A protein surface that mixes greasy side chains with acidic ones poses an awkward chemical problem. A binder has to cover the nonpolar parts without stripping water from charges and backbone groups for which it has no partner. The site here, on an ANTAR domain-containing protein from an unclassified Streptomyces, is such a surface: mostly helical, with leucines and tryptophans alongside a glutamate and an aspartate.

The target sequence: MSEDHDLVEKITALHEEVARLRLAVASDAVVDQAIGVVITLGTLRPEEGWEVLQAVARQTGTKLLDVADHLVRWAHSGWLPDTLEQALDAALTRDAR

The starting binder, an antibody Fv: VH: EVQLQESGPGLVKPSETLSLTCTVSGFKVRFHPMSWVRQPPGKGLEWLGVMNVLGIVNYNSVFKSRLTISKDNSKNQVSLKLSSVTAADTAVYYCARDANIESPFDYWGQGTLVTVSS VL: DIVLTQSPDSLAVSLGERATINCRASESLYEEGYNALHWFQQKPGQPPKLLIYRASTRLSGIPDRFSGSGSRTDFTLTISSLQAEDVAVYYCHQDNGVLSTFGGGTKVEIK

Predicted structure:
Amino acid sequence: MSEDHDLVEKITALHEEVARLRLAVASDAVVDQAIGVVITLGTLRPEEGWEVLQAVARQTGTKLLDVADHLVRWAHSGWLPDTLEQALDAALTRDAR
Amino acid sequence: EVQLQESGPGLVKPSETLSLTCTVSGFKVRFHPMSWVRQPPGKGLEWLGVMNVLGIVNYNSVFKSRLTISKDNSKNQVSLKLSSVTAADTAVYYCARDANIESPFDYWGQGTLVTVSS
Amino acid sequence: DIVLTQSPDSLAVSLGERATINCRASESLYEEGYNALHWFQQKPGQPPKLLIYRASTRLSGIPDRFSGSGSRTDFTLTISSLQAEDVAVYYCHQDNGVLSTFGGGTKVEIK
């Protein structure tokens, strides 16, 4: 009884950890995709693209993942919220020096 | 306010290259897909191609071998070149902003007539 | 490539009466919960103007008499009560994010 309960608890905890890790991997993939969009747009190195992405998130008060989602979708759709476009423009203009 | 203005020679000789420029104010072409569309006199609209936000160009297959679309972000301009023109290329040429399914072709230039004639 | 076929080529309608324009696509335009079919109006001497996008969504500022319907391959633009200023050529258009296509156009005139 007690050992069976411990095993069920442990299996449940492992399933929850696997789920958390899978979400983290998916979130990292979207961020990496957004860096790819930004470095193509600005002719940047990957670390510079990362800095631009962070600057856009910071300037707009938008979660980094939400900025990344917008940029990845924008690469296909051609639409980006004006506030994100303005922040992206500012970040890319600063790096062009 | 938003303006798109096509400019270039109104008359082009057969076999030469038609070259047009779309000058934009009110938004930056760097961040918006841009299309070229033409309309022969008395006929319908023909889409020529689009440059997306990443600088990739997709051309109408009919024109792909003769057509070049380019962008100059510093001048806020999009350009069109059509080589080896014939009388069939006589048309009004438009540039347009192509903001996907949310606002396809939401801003157009006024168009410029190009006549191909000897 | 997707072909858009409009009918009729021209249409004469009395003031205040209904005008109906059809657009048929060579393959389904339904993607991710919407139909990527759009309607443009072009008056003489002017560039085209967007009226309706995603088959049925009227752009802000477009009069209520314009409506779009249909799905997948068969679409309709309806002008419920034709006004003098509605004399124009109407085009359907599709954009799949890569290639764009216009229908042949439908000229609407007052009878």
């Amino acid at each position: 009884m007690s050992e069976d309960h411990d095993l069920v608890e442990k299996i449940t905890a492992l399933h929850e950890e696997v789920a958390r890790l899978r979400l983290a991997v998916a979130s990292d993939a979207v961020v990496d995709q957004a860096i790819g969009v930004v470095i193509t747009l600005g002719t940047l190195r990957p670390e510079e693209g990362w800095e631009v992405l962070q600057a856009v998130a910071r300037q707009t008060g938008t979660k980094l993942l939400d900025v990344a989602d917008h940029l990845v979708r924008w690469a296909h759709s051609g639409w980006l919220p004006d506030t994100l476009e303005q922040a992206l423009d500012a970040a890319l203009t600063r790096d062009a020096r | 306010e938003v303006q798109l203005q096509e400019s270039g020679p109104g008359l082009v000789k057969p076999s030469e290259t038609l070259s047009l420029t779309c000058t934009v104010s009110g938004f930056k072409v760097r961040f918006h897909p841009m299309s070229w569309v033409r309309q022969p006199p008395g006929k319908g609209l023909e889409w020529l191609g689009v440059m997306n936000v990443l600088g990739i160009v997709n051309y109408n297959s009919v024109f792909k071998s003769r057509l070049t679309i380019s962008k100059d972000n510093s001048k806020n301009q999009v350009s069109l070149k059509l080589s080896s023109v014939t009388a069939a290329d006589t048309a009004v040429y438009y540039c347009a902003r192509d903001a996907n399914i949310e606002s396809p072709f939401d801003y157009w230039g006024q168009g410029t007539l190009v006549t191909v004639s000897s | 490539d997707i072909v858009l076929t409009q009918s009729p080529d021209s249409l004469a309608v009395s003031l205040g009466e209904r005008a109906t324009i059809n657009c048929r696509a060579s393959e389904s335009l339904y993607e991710e919960g919407y139909n990527a079919l759009h309607w443009f109006q072009q008056k003489p001497g002017q560039p085209p103007k967007l009226l309706i996008y995603r088959a049925s969504t009227r752009l802000s500022g477009i009069p209520d008499r314009f409506s779009g319907s249909g799905s997948r391959t068969d679409f309709t633009l309806t002008i419920s009560s034709l006004q003098a200023e509605d004399v124009a050529v109407y085009y359907c258009h599709q954009d799949n994010g890569v290639l764009s296509t216009f229908g042949g156009g439908t000229k609407v005139e007052i009878k």

Residues are numbered sequentially along each chain, not by an antibody scheme. All structures, and all gains or losses in binding, are computed rather than measured.

At the outset, the heavy chain does the work. In its first loop, CDR-H1, F31 nestles among target L41, W74, E85, L88, D89 and L92, flanked by polar contacts. CDR-H2 rests against target T40, W74 and A75, and CDR-H3 reaches target S77. Each step mutates the baseline, the best design so far.

Step 1 is heavy-chain F31Y, which presumably makes the binder superior to the starting design. The ring keeps its neighbors and the backbone keeps its hydrogen bond to target W74, while the added hydroxyl bonds to target D89. Heavy-chain R30 loses its contact with target L92, but giving an acid a partner without sacrificing the ring seems worth that price. This becomes the baseline.

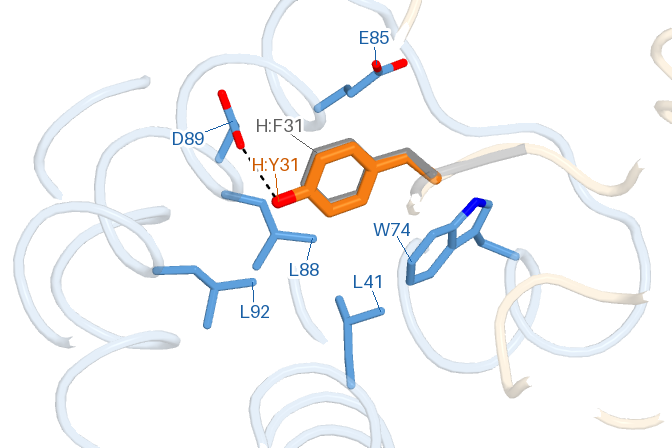
Heavy-chain F31Y, with the old side chain in gray, the new one in orange, and target L41, W74, E85, L88, D89 and L92 in blue. Each close-up shows one of several predicted models, with close polar atoms joined by dashes; a bond that most other predictions lack is treated as absent in the text.

With heavy-chain K28P+Y31F+V53I in step 2, predicted binding weakens sharply. Proline cannot replace the lysine's salt bridge to target D89, and phenylalanine gives up the hydrogen bond to the same acid, along with packing against target L41. Isoleucine adds contact with target A75, apparently poor compensation for leaving that acid without these polar partners.

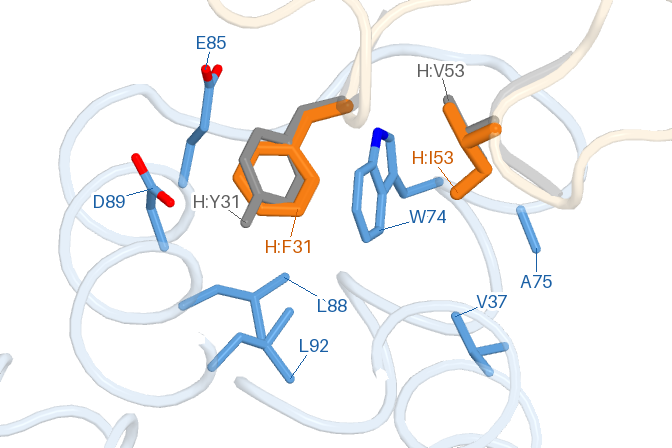
Heavy-chain Y31F and V53I near target W74, A75, E85 and D89.

In step 3's heavy-chain K28Y+R30K+V53I variant, the modelled interaction is greatly weakened. Tyrosine only grazes target D89, so the salt bridge is gone again. The new lysine lies against target L41 without the arginine's bond to its backbone, and heavy-chain N100 loses its bond to target S77. This step and the previous one share both the broken salt bridge and V53I, so neither can be blamed alone.

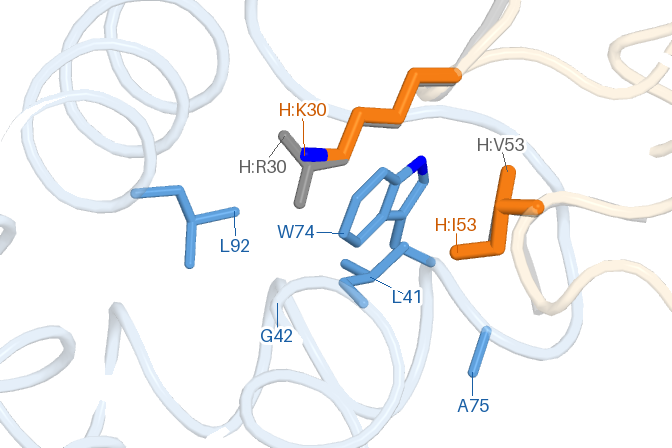
Heavy-chain V53I and R30K with target L41, W74, A75 and L92.

Step 4, heavy-chain E102Y, presumably leaves the binder inferior to the baseline. The glutamate rests against target W79, whereas the tyrosine merely brushes target S77. Heavy-chain I101 picks up contact with that serine, but heavy-chain N100 loses its hydrogen bonds to the backbone of target H76 and S77. In this version of CDR-H3, the ring seems to unsettle its neighbors.

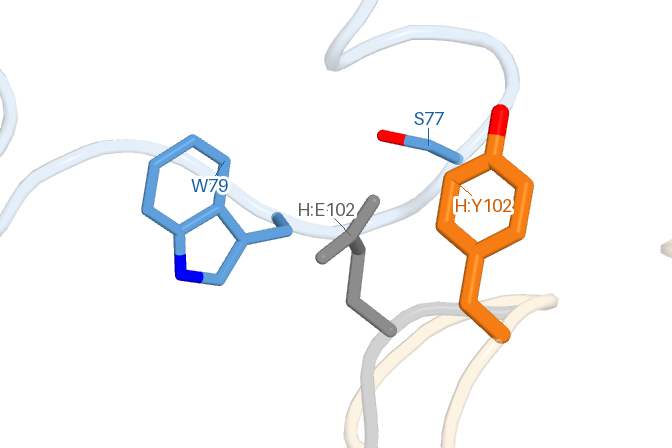
Heavy-chain E102Y beside target S77 and W79.

With heavy-chain L54E in step 5, computed binding falls steeply. The leucine sits against target T40, but the glutamate variant cannot be placed reliably, so its contacts are unknown. One plausible reason for the drop is the cost of pulling a charge out of water into a spot suited to a hydrocarbon.

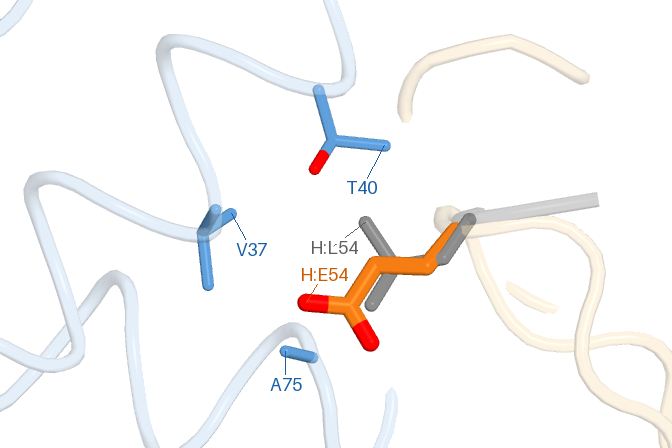
Heavy-chain L54E with target V37, T40 and A75.

In step 6's heavy-chain V53Q+L54G+E102D variant, the predicted interaction is weakened. Glutamine hydrogen-bonds to the backbone of target W74 and A75, and aspartate gains a salt bridge to target R73 and a bond to target S77. However, glycine abandons target T40, and light-chain R54 ends up near the similarly charged target R73. Lost packing and repulsion may outweigh the new polar contacts.

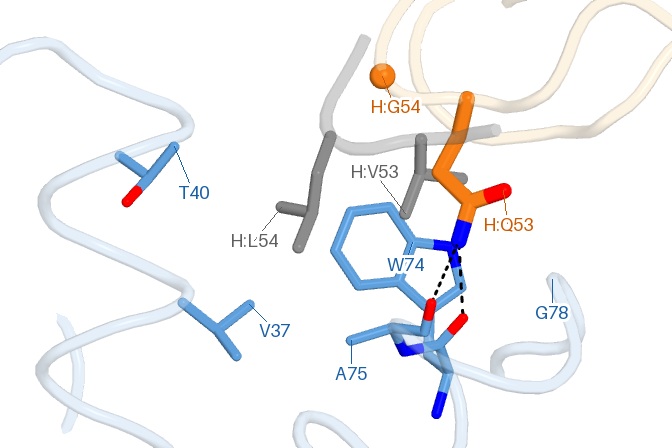
Heavy-chain V53Q and L54G near target T40, W74 and A75.

Step 7, heavy-chain H32D+V53L+L54I, is expected to make the binder far inferior to the baseline. The original histidine hydrogen-bonds to target E85, while the valine and leucine touch target W74 and T40, respectively. No dependable arrangement emerges for the variant. An aspartate facing a glutamate is a natural suspect, though the reshaped hydrophobic side chains could also matter.

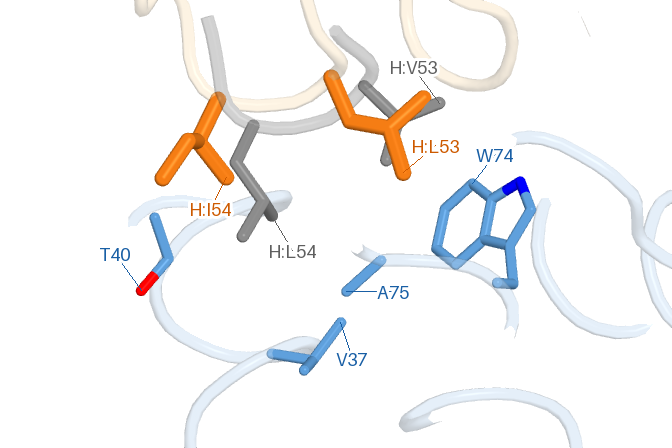
Heavy-chain V53L and L54I, with the variant laid onto the baseline's pose, near target V37, T40, W74 and A75.

With heavy-chain R30W+N52F+A99R in step 8, modelled binding again drops a long way. In the baseline, the arginine bonds to the backbone of target L41, the asparagine skims target A75, and the alanine skims target S77, G78 and W79. Every replacement is bulkier, so crowding is possible, but the variant's position is too uncertain to confirm it.

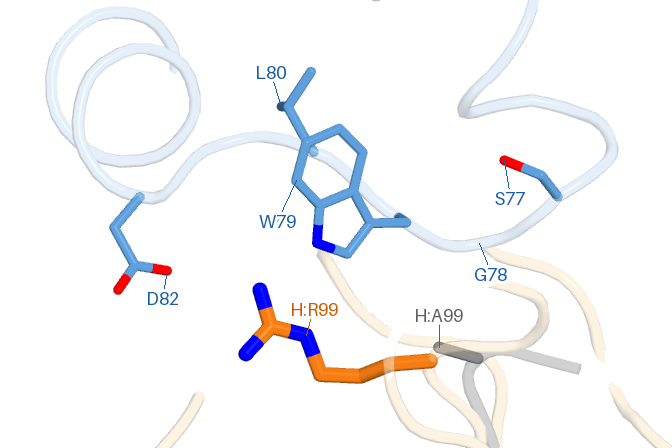
Heavy-chain A99R alongside target S77, G78, W79, L80 and D82.

In step 9's heavy-chain K28R+R30G+A99S variant, the computed interaction is much weaker. Arginine preserves the salt bridge to target D89, and serine stays as peripheral as alanine. Glycine, though, nearly lets go of target L41. Elsewhere, despite some gains at target S77, heavy-chain Y31, L54 and N100 lose contacts with target L88, T40 and H76, respectively. A more flexible CDR-H1 might be loosening the whole fit.

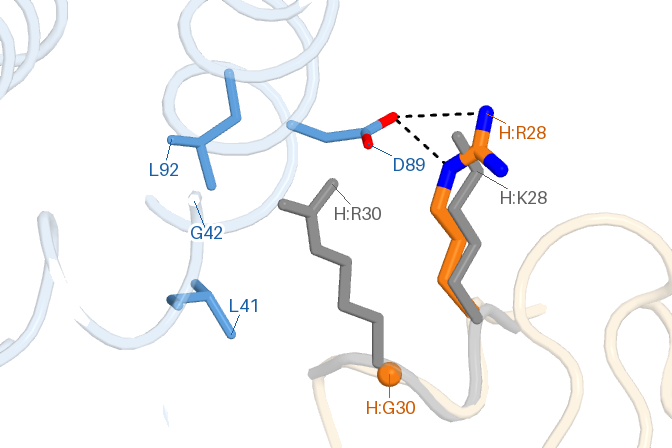
Heavy-chain K28R and R30G with target L41, G42, D89 and L92.

Step 10, heavy-chain Y31L+V53S+L54Q, presumably yields a far poorer binder than the baseline. It removes the ring that spans the target's leucines and W74, and turns the residues facing target W74 and T40 polar. The complex cannot be modelled with confidence, but losing so much nonpolar contact is a likely cause.

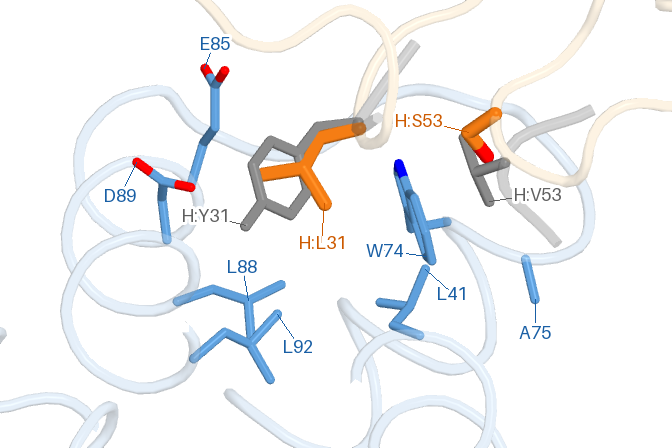
Heavy-chain Y31L and V53S among target L41, W74, L88 and D89.

With heavy-chain N52R+N100I+E102Y in step 11, predicted binding improves. Isoleucine stays against target S77 but gives up the asparagine's hydrogen bonds to the backbone of target H76 and S77. The long arginine now supplies a bond to that histidine's backbone, the tyrosine lies against target W79, and heavy-chain L54 gains contact with target L41.

Heavy-chain E102Y is unfavorable alone in step 4, where it disrupts the asparagine's bonds. Perhaps it fits here because the loop no longer depends on them. The credit belongs to the combination, which becomes the baseline.

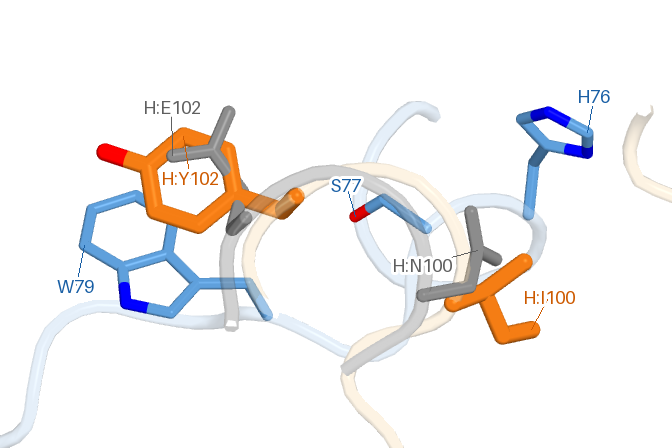
Heavy-chain N100I and E102Y beside target H76, S77 and W79.

In step 12's heavy-chain R52M+L54I+I101V variant, the modelled interaction is severely weakened. Methionine touches target H76 without bonding to its backbone, and valine picks up target S77. Where leucine fits against target V37, T40 and L41, isoleucine makes only glancing contact. The isomers are similarly greasy, so any contribution from that swap probably comes down to shape.

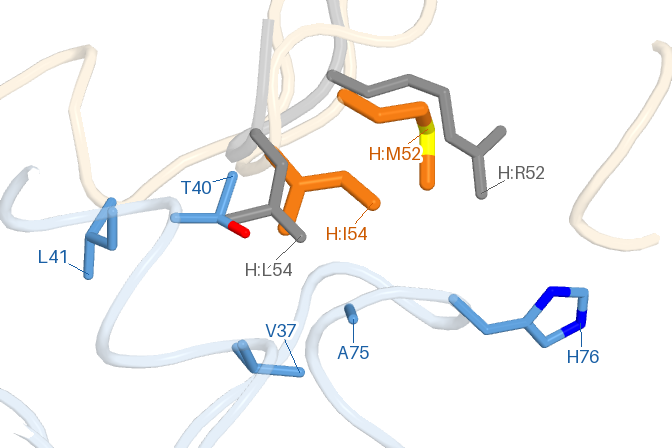
Heavy-chain L54I and R52M with target V37, T40, L41 and H76.

Step 13, heavy-chain K28D+R30V+I101Y, is predicted to make the binder inferior to the baseline. Aspartate puts a negative charge next to target D89, turning attraction into likely repulsion. Valine scarcely reaches target L41, and heavy-chain Y31 slips away from it too. Gains elsewhere, including the new tyrosine's contact with target H76, apparently fall short.

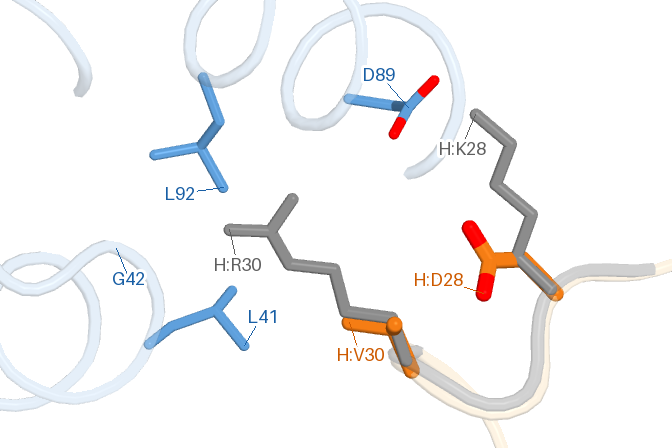
Heavy-chain R30V and K28D near target L41, G42, D89 and L92.

With heavy-chain R30M in step 14, computed binding holds about steady. Methionine keeps the contact with target L41 but not the hydrogen bond to its backbone. This single mutation suggests that the bond is dispensable and that arginine's long stem may be the useful part. The baseline keeps its arginine.

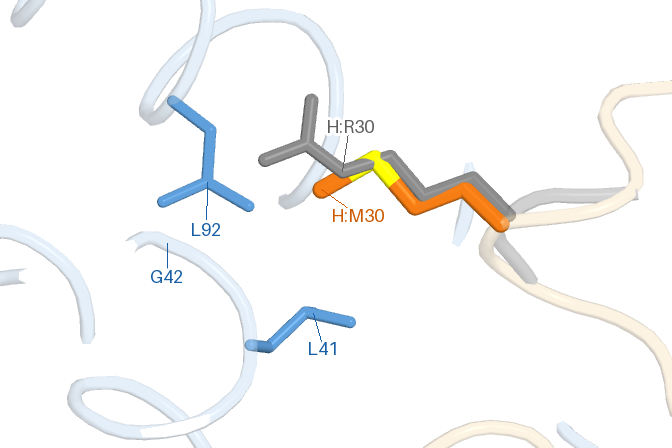
Heavy-chain R30M beside target L41, G42 and L92.

In step 15's variant, heavy-chain I101E+S103I with light-chain V98F, the predicted interaction is strengthened. Target H76, only brushed by the old isoleucine, gains a hydrogen bond with the glutamate and packing from the phenylalanine, whose predecessor has no stable contact. Histidine is both polar and aromatic, so this pairing plausibly suits it.

Heavy-chain I100 also gains a backbone-to-backbone bond with target S77, and heavy-chain L54 reaches target W74, although heavy-chain R52 loses its bond to target H76. Heavy-chain position 103 makes no lasting contact before or after, leaving its role unexplained. All three mutations join the baseline.

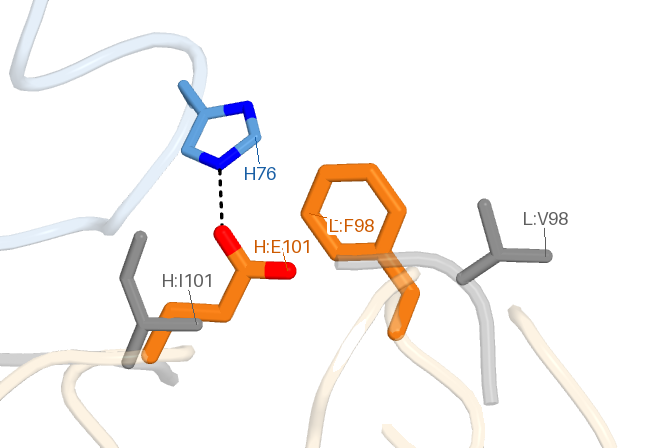
Heavy-chain I101E and light-chain V98F with target H76.

Step 16, heavy-chain R30M+D98N+I100D, presumably makes the binder far inferior to the baseline. The methionine behaves as in step 14, which points suspicion at the other mutations. The new aspartate leaves target S77 for W79, forfeiting the backbone bond, and the asparagine makes no stable contact. Heavy-chain E101 and Y102 lose hold of target H76 and W79, respectively, even as heavy-chain R52 regains its bond. Moving a negative charge along CDR-H3 may disturb the loop's fit.

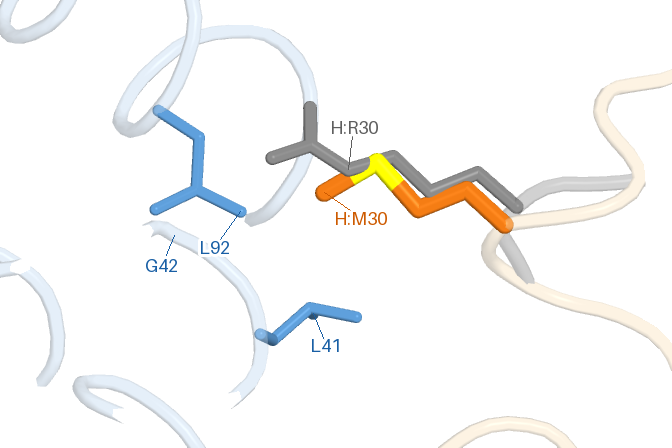
Heavy-chain R30M with target L41, G42 and L92.

With heavy-chain R52M+L54F+A99H in step 17, modelled binding weakens. Phenylalanine keeps the leucine's partners and adds target V37 and A75, histidine settles against target G78 and W79, and methionine remains as marginal as the arginine. The visible cost is that heavy-chain I100 stops packing against target S77. The contacts do not fully explain this result, and touching more of the target evidently guarantees little.

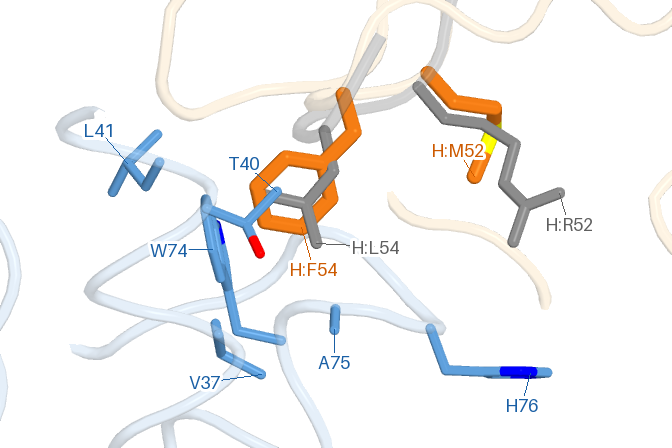
Heavy-chain L54F and R52M near target V37, T40, L41, W74 and H76.

The best design overall is the one from step 15, predicted to bind far better than the start, with a confidently modelled interface. It carries heavy-chain F31Y+N52R+N100I+I101E+E102Y+S103I and light-chain V98F.

Its sequence: VH: EVQLQESGPGLVKPSETLSLTCTVSGFKVRYHPMSWVRQPPGKGLEWLGVMRVLGIVNYNSVFKSRLTISKDNSKNQVSLKLSSVTAADTAVYYCARDAIEYIPFDYWGQGTLVTVSS VL: DIVLTQSPDSLAVSLGERATINCRASESLYEEGYNALHWFQQKPGQPPKLLIYRASTRLSGIPDRFSGSGSRTDFTLTISSLQAEDVAVYYCHQDNGFLSTFGGGTKVEIK

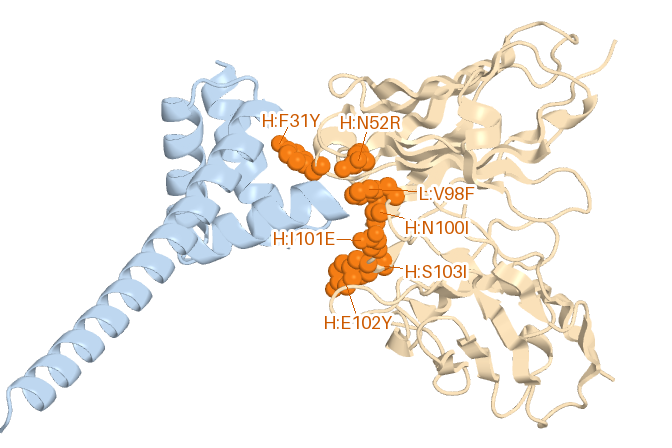
The final complex, with the target in pale blue, the binder in pale orange, and side chains that differ from the start as orange spheres.

What does this target want from a binder? The predictions favor an aromatic anchor with polar partners for the acids around it. Heavy-chain Y31 covers target L41, W74 and L88 while bonding to target D89, and it is the only improvement traced to a single mutation. Beside it, the favored designs keep a positive charge at heavy-chain position 28 for target D89, and heavy-chain H32 as a hydrogen-bond partner for target E85. At heavy-chain position 30, a long side chain against target L41 seems sufficient, whether arginine or methionine.

In CDR-H2, the predictions favor modest hydrophobic residues, with heavy-chain V53 on target W74 and heavy-chain L54 across target T40, L41 and W74. Every variant that changes either fares worse, although only heavy-chain L54E is tested alone. Along target H76 to W79, they favor a set of residues working together: heavy-chain I100 against the serine, heavy-chain Y102 against the tryptophan, and the acidic heavy-chain E101 with the aromatic light-chain F98 around the histidine.

The changes to avoid, on this computed evidence, are those that take polar partners away from target E85 and D89 or face them with more acid, put an acid at heavy-chain position 54, strip out the aromatic anchor, or add new contacts at the expense of CDR-H3's fit along target H76 and S77.